Engineer: The target is a LuxR-family two-component transcriptional regulator from Bifidobacterium.

Target sequence: MYDSRRFSLAVVDNDPLTVKMLTLLVRRDLPEVDVTWACRRGRDAVARCLSAESRPDVLLVDMSLEGLGGVEVCRRIRAATADVVLIGVTSFSLEHYAADALAAGAQCVRDKARVADICDAAVALVNGHTPRARYVSDMTAAQSHALLVKHSEADADASGTPPDTIAAITSLTDREREVMRLCAQGRSSREIGEMLGVGESSVKTYVMRAARKLGARNRTQAVAEWLMLQD

Starting minibinder sequence: SRELHRVKHALRKNEALVALLKAYLEELQSQWRRIMGTGERRTPAGQRRLAEIKRLYPHYKGEYEAKKARVAELEAQLAEVLRRLAQ

Computed backbone of the complex, before any changes:
């Protein structure tokens, strides 16, 4: 019987049927878990993990995501926070993804079809224990986070370039991302305000906040930075 | 060849999905038997779940059969690719 402690769990996988099945089977095996969301795109999973309102205790990440791949999803989340248990899941050999996923900050990689194994790993890791299995990280989430932050700082210092833009884009709120998307379509602040049901001045504030987070000096530069980082 | 890789990749993804669907259908059957074999069937929650299973099972059984057919198609494609490569 699984531990009765409650925790939240989320899933990302491009295949909607896989998302549905993993969600249902996880709920079956862990009746005390709260599956708070499931999504099909890696960038959406990153954004939700970096928002305190939607951050789960555990994220199941499909390793072969189209667009933003599973290893990169793990890297972006881990670079930004230690506060999410990252479990890679795959329908392929665990050996294929394990080294890259663990180096990117996933705490283990499991077979997608072995839901009981996934659930056992989730319970162990949420409780601060090491799962008994292969393809488990030697580093805690905190250690992986610290390593990835240190690497990013070293790259910035050595090249003289601004801090990692990927970390900046992942810090945008849901509203800021929506506003940037509409800006990239050529919409004016007034039009965006009408579309979102807010004032034009509120839109300008969202644009300025997004620009600051992206390291941009103005709206035009912010849109350019945003577009360069889109899938 | 990239064709061989693509067919093997698709085959493995669909096989994993077949396994997940089978596990889910077995869980629905297990829940049905538990509810029918206990006093739970007389409760409002038990009746609600039975009705839900009656709706869910045929739907996911259909998905399961469709994915099994897809696996069979991919197995045939794999055999043909391998035959061509042996020439």
């Amino acid at each position: 019987m699984y531990d009765s402690r409650r925790f939240s769990l989320a899933v990302v996988d491009n295949d909607p049927l896989t998302v549905k099945m993993l969600t249902l089977l996880v709920r079956r095996d862990l009746p005390e878990v709260d599956v708070t969301w499931a999504c099909r795109r890696g960038r959406d999973a990153v954004a939700r993990c970096l928002s305190a309102e939607s951050r789960p205790d555990v994220l199941l990440v499909d390793m072969s995501l189209e667009g933003l791949g599973g290893v990169e999803v793990c890297r972006r989340i881990r670079a930004a926070t230690a506060d999410v248990v990252l479990i890679g899941v795959t329908s392929f050999s665990l050996e294929h993804y394990a080294a890259d996923a663990l180096a990117a900050g996933a705490q283990c990689v499991r077979d997608k079809a072995r839901v009981a194994d996934i659930c056992d790993a989730a319970v162990a890791l949420v409780n601060g224990h090491t799962p008994r299995a292969r393809y488990v990280s030697d580093m805690t989430a905190a250690q992986s986070h610290a390593l990835l932050v240190k690497h990013s700082e070293a790259d910035a210092d050595a090249s003289g370039t601004p801090p990692d833009t990927i970390a900046a884009i992942t810090s945008l709120t849901d509203r800021e991302r929506e506003v940037m998307r509409l800006c990239a379509q050529g919409r004016s602040s007034r039009e965006i305000g009408e579309m979102l049901g807010v004032g034009e001045s509120s839109v300008k504030t969202y644009v300025m906040r997004a620009a600051r987070k992206l390291g941009a000096r103005n709206r035009t530069q912010a849109v350019a930075e945003w577009l360069m980082l889109q899938d | 060849s990239r064709e061989l890789h693509r067919v093997k990749h698709a085959l493995r993804k669909n096989e994993a999905l077949v396994a997940l669907l089978k596990a889910y259908l077995e869980e629905l059957q297990s829940q049905w038997r538990r509810i029918m074999g206990t006093g739970e069937r007389r409760t409002p929650a038990g009746q609600r779940r039975l009705a839900e299973i009656k709706r869910l099972y045929p739907h996911y059984k259909g998905e399961y059969e469709a994915k099994k057919a897809r696996v069979a198609e991919l197995e045939a494609q794999l055999a043909e690719v391998l035959r061509r490569l042996a020439q």

Analyst: All structures and binding effects here are predicted from modelled interfaces, not measured.

Engineer: Should I expect the binder edits L20V and Y24F, both in helix 1, to leave binding intact or change it?

Analyst: The start has no reliable pose, so its contacts are unknown. The pair should change binding for the worse. The mutant can't be placed reliably either, and neither edit can be blamed alone.

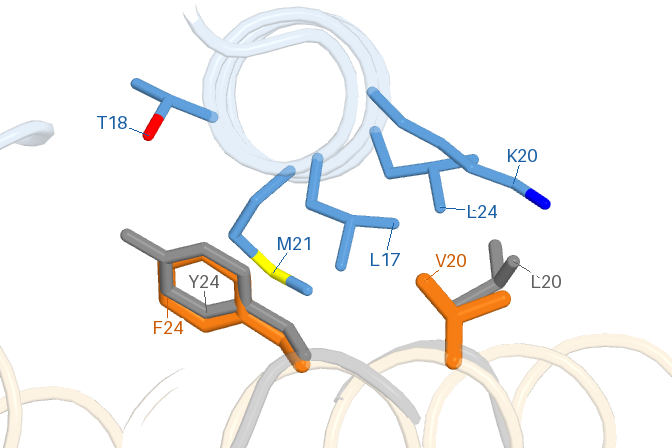
L20V and Y24F, with the old binder overlaid on the new pose: old side chains gray, new ones orange, and target L17, T18, K20, M21 and L24 blue. Throughout, dashed lines are the polar contacts of just the one model drawn; the description keeps to bonds found in a majority of the models.

Engineer: With L20Q alone, does the binder become less sticky?

Analyst: Yes, it is predicted to be less sticky than the start. The pose stays uncertain, so contacts can't explain why.

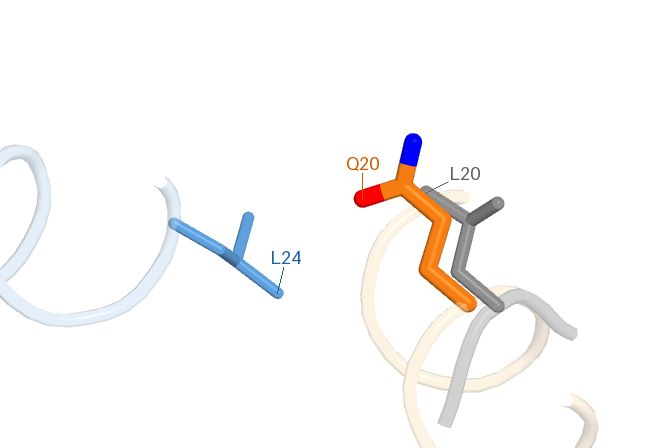
L20Q near target L24, with the old binder overlaid on the new pose.

Engineer: With L20S, is binding tightened or loosened?

Analyst: Loosened, by the look of the prediction. Serine is smaller and more polar than leucine, but there is no dependable pose to interpret.

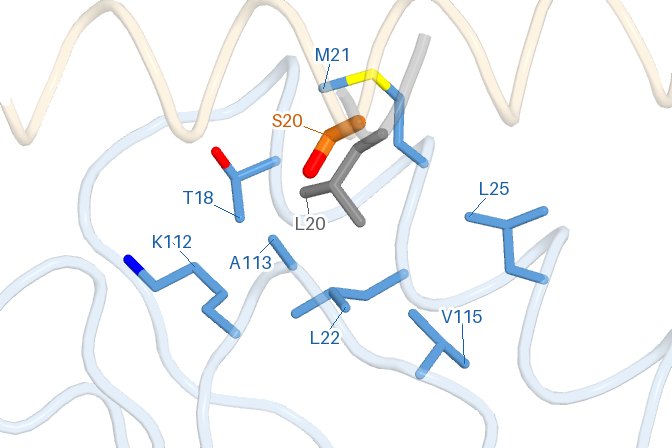
L20S with target residues including M21, L22 and L25.

Engineer: Classify the effect of L20A on binding: increased, decreased or unchanged.

Analyst: Decreased, as computed, again with no settled pose. The start remains the incumbent, our best design so far.

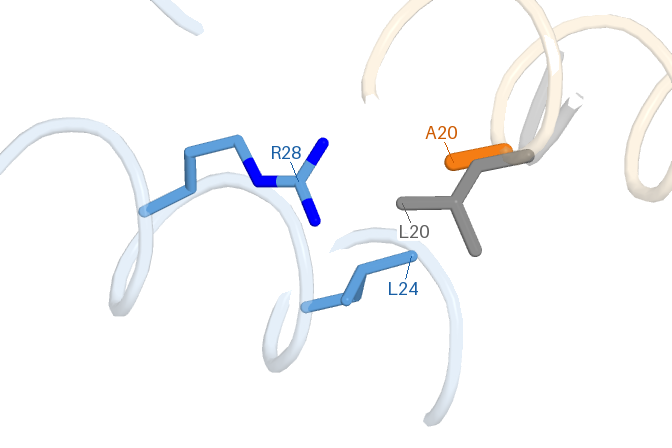
L20A near target L24 and R28, with the old binder overlaid on the new pose.

Engineer: Binder E63, in helix 2, also has unknown contacts. Should E63I leave binding intact or change it?

Analyst: The prediction is a large change for the better, making this mutant the incumbent. The binder now has a credible pose, though I63 only grazes target L17. That hardly explains the gain, but removing a charge beside a hydrophobic patch may help.

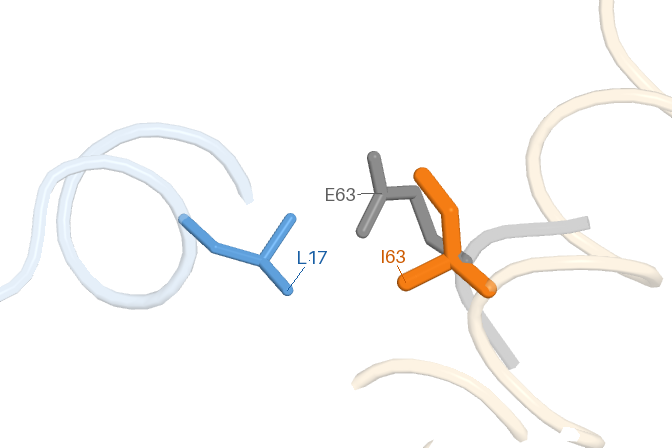
E63I beside target L17.

Engineer: The binder's own L17, in helix 1, rests against target L17 and T18. Does L17A make it less sticky?

Analyst: Yes, far less sticky in the prediction. The pose becomes uncertain, suggesting that leucine provides an anchor that alanine is too short to replace.

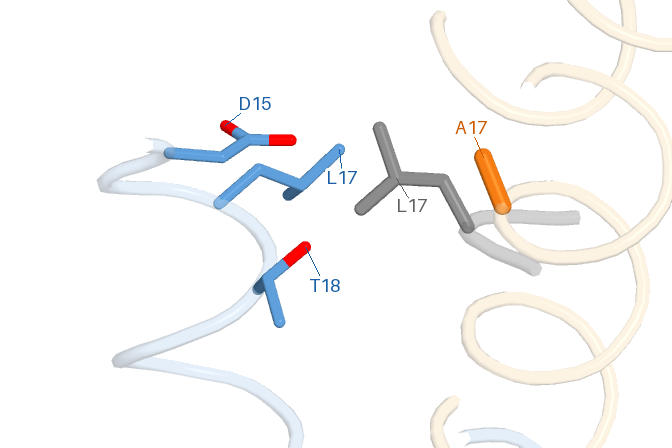
Binder L17A with target D15, L17 and T18.

Engineer: In the incumbent, binder L20 nestles against target M21, L22 and L25. With L20A on this background, is binding tightened or loosened?

Analyst: Greatly loosened, as modelled, and no reliable pose remains. That hydrophobic patch probably needs a large nonpolar partner, which also fits the earlier results with smaller or polar replacements.

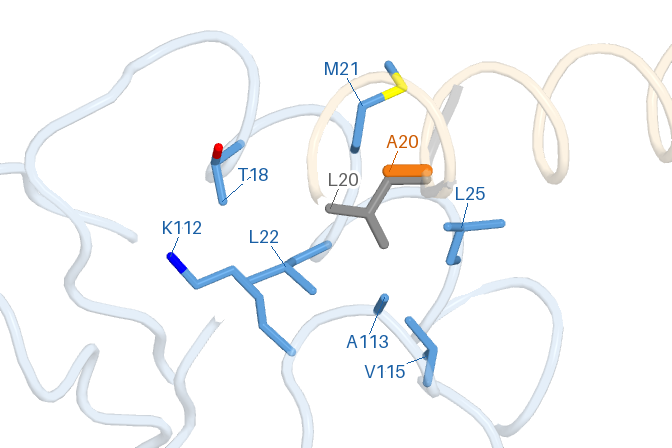
L20A overlaid on the earlier design's pose, with target residues including M21, L22 and L25.

Engineer: Binder A23, in helix 1, contacts target L25. How would you classify A23M?

Analyst: Predicted binding is decreased. Methionine keeps target L25 and reaches V115, while binder E27 gains a salt bridge to target R28. These added contacts don't explain the loss.

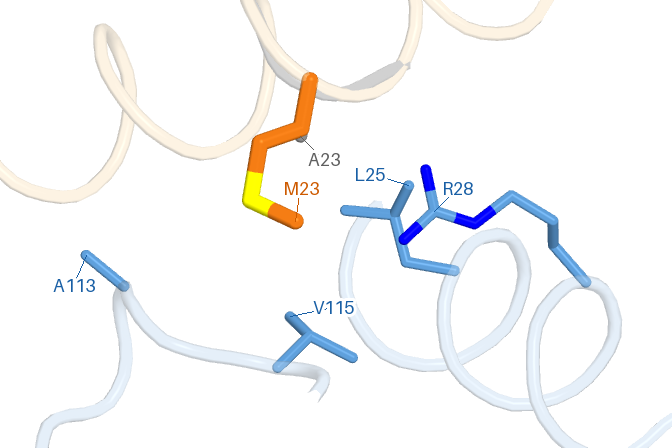
A23M with target L25, R28, A113 and V115, the old binder overlaid on the new pose.

Engineer: Binder K13, in helix 1, just brushes target S91. Should I expect K13L to preserve binding or change it?

Analyst: Expect a large change for the worse. Leucine lies against target F92, while binder R12 loses its contact with target S91. The helix may sit less well against that loop.

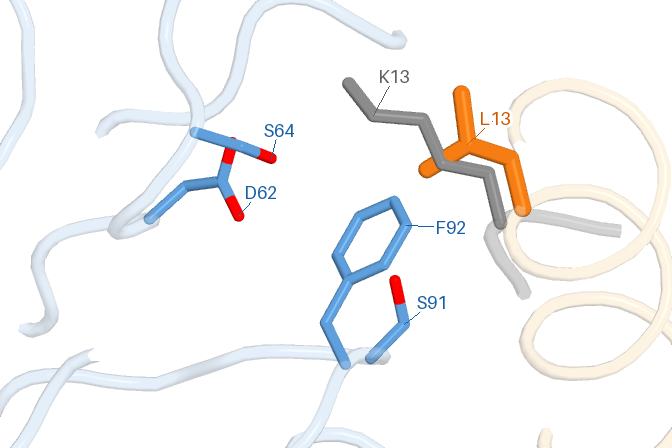
K13L with target D62, S64, S91 and F92.

Engineer: Binder A16, a turn further along, lightly touches target S91 and A113. Is the A16T mutant less sticky?

Analyst: No, it is predicted to be far stickier, and becomes the incumbent. Threonine hydrogen-bonds to target S91 and fits against K112 and A113, while binder K13 gains contact with target F92. Its hydroxyl and methyl seem to suit a site offering both a polar partner and close packing.

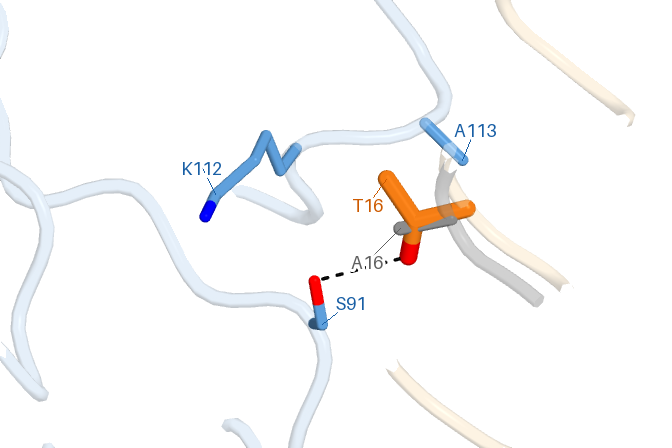
A16T with target S91, K112 and A113.

Engineer: With T16V replacing that hydrogen-bonding threonine, is binding tightened or loosened?

Analyst: Loosened, going by the model. Valine touches the same target residues but cannot form the hydrogen bond. Because the side chains are similar in shape, the hydroxyl probably matters.

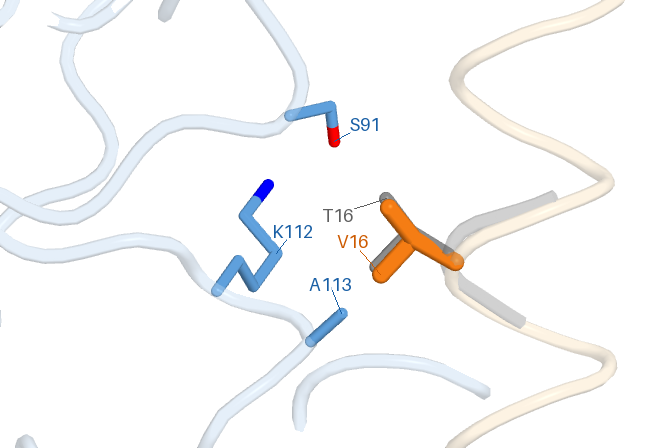
T16V with target S91, K112 and A113.

Engineer: Binder K67, in helix 2, skims target L17. Is binding with K67L increased, decreased or unchanged?

Analyst: Decreased, in the prediction. Leucine still hardly reaches target L17, and binder Y60 gains contact with target K20. The contacts offer no clear cause.

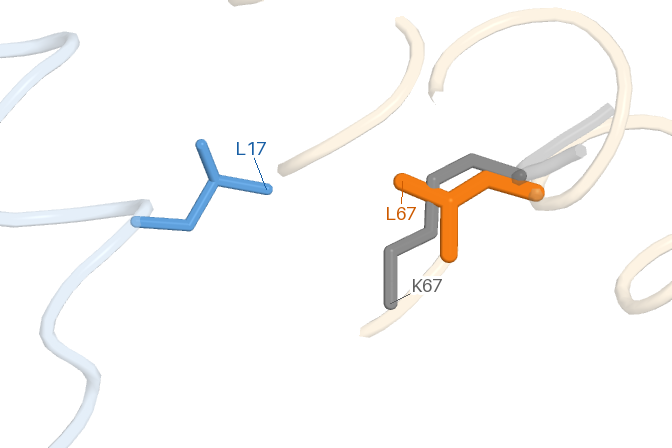
K67L beside target L17.

Engineer: In helix 1, binder Y24 meets target M21 and L24, and binder E27 meets target R28. Should Y24M with E27H leave binding intact or change it?

Analyst: Leave it about intact, as computed, so the incumbent stays. Methionine keeps tyrosine's partners and adds target L25, while histidine stays against R28. Both positions may be tolerant, or the effects may cancel.

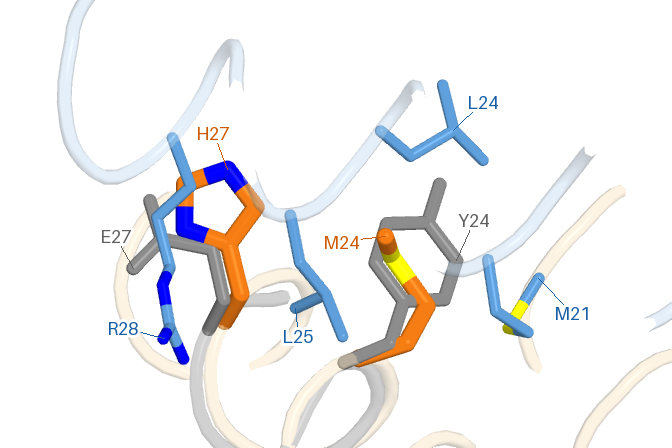
Y24M and E27H with target M21, L24, L25 and R28.

Engineer: Binder T16 still bonds to target S91 and sits against K112 and A113. Does T16H make the binder less sticky?

Analyst: Yes, much less sticky by prediction, with no trustworthy pose. The ring is probably too bulky for the space between those loops.

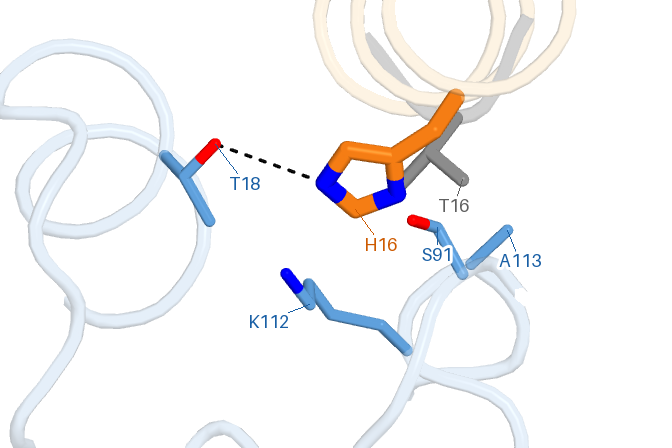
T16H with target T18, S91, K112 and A113.

Engineer: Binder K13 leans on target F92, and binder E27 on target R28. With K13H and E27F together, is binding tightened or loosened?

Analyst: Tightened, by the look of the model, and both edits are kept. H13 contacts target D15, and F27 lies against target R28. Binder Y24 also gains target L25, and binder Y60 gains target L24. Aromatic rings can pair well with arginine, and histidine may suit aspartate, but neither edit can be credited alone.

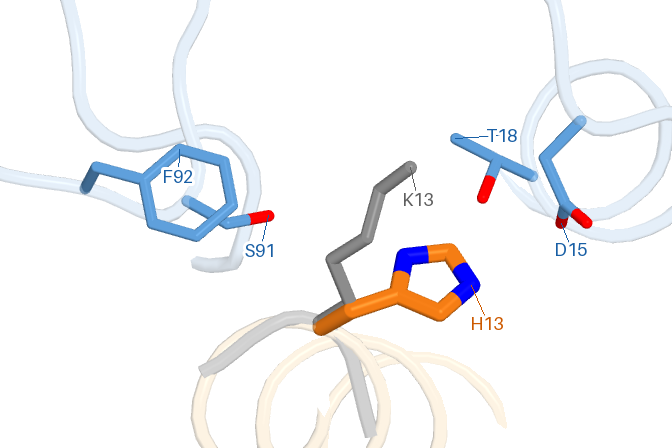
K13H with target D15, T18, S91 and F92.

Engineer: Which design is best overall?

Analyst: This incumbent, carrying K13H, A16T, E27F and E63I. It has a confidently modelled interface and is predicted to bind far better than the start.

Final sequence: SRELHRVKHALRHNETLVALLKAYLEFLQSQWRRIMGTGERRTPAGQRRLAEIKRLYPHYKGIYEAKKARVAELEAQLAEVLRRLAQ

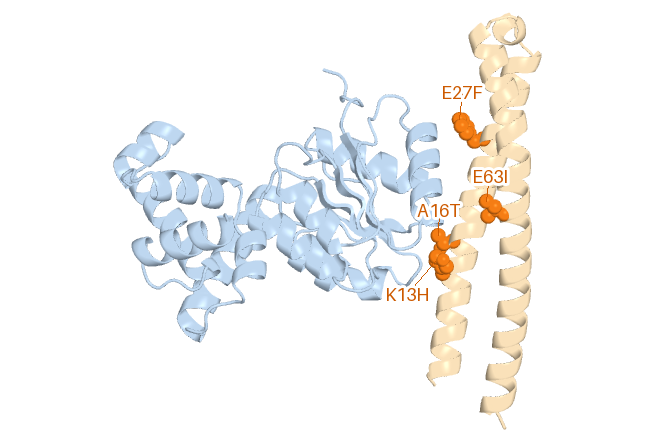
The final complex, with the target pale blue, the binder pale orange and side chains that differ from the start as orange spheres.

Engineer: What does this target want from a binder?

Analyst: The predictions favor a hydrophobic face on binder helix 1, anchored by leucine 17 against target L17 and T18, and leucine 20 against target M21, L22, L25 and A113. Binder L21, A23 and Y24 extend that face, with Y60 from helix 2. Position 16 does best with threonine, compact and able to hydrogen-bond to target S91, and position 63 strongly favors isoleucine over glutamate.

At the edges, binder H9 and R12 meet target F92, while histidine 13 and phenylalanine 27 are favored as a pair, facing target D15 and R28.

The predictions argue against shrinking either anchor, making position 20 polar, and removing the hydroxyl or adding a ring at 16. They also disfavor leucine at 13 or 67 and methionine at 23, so extra hydrophobic surface is not enough in itself.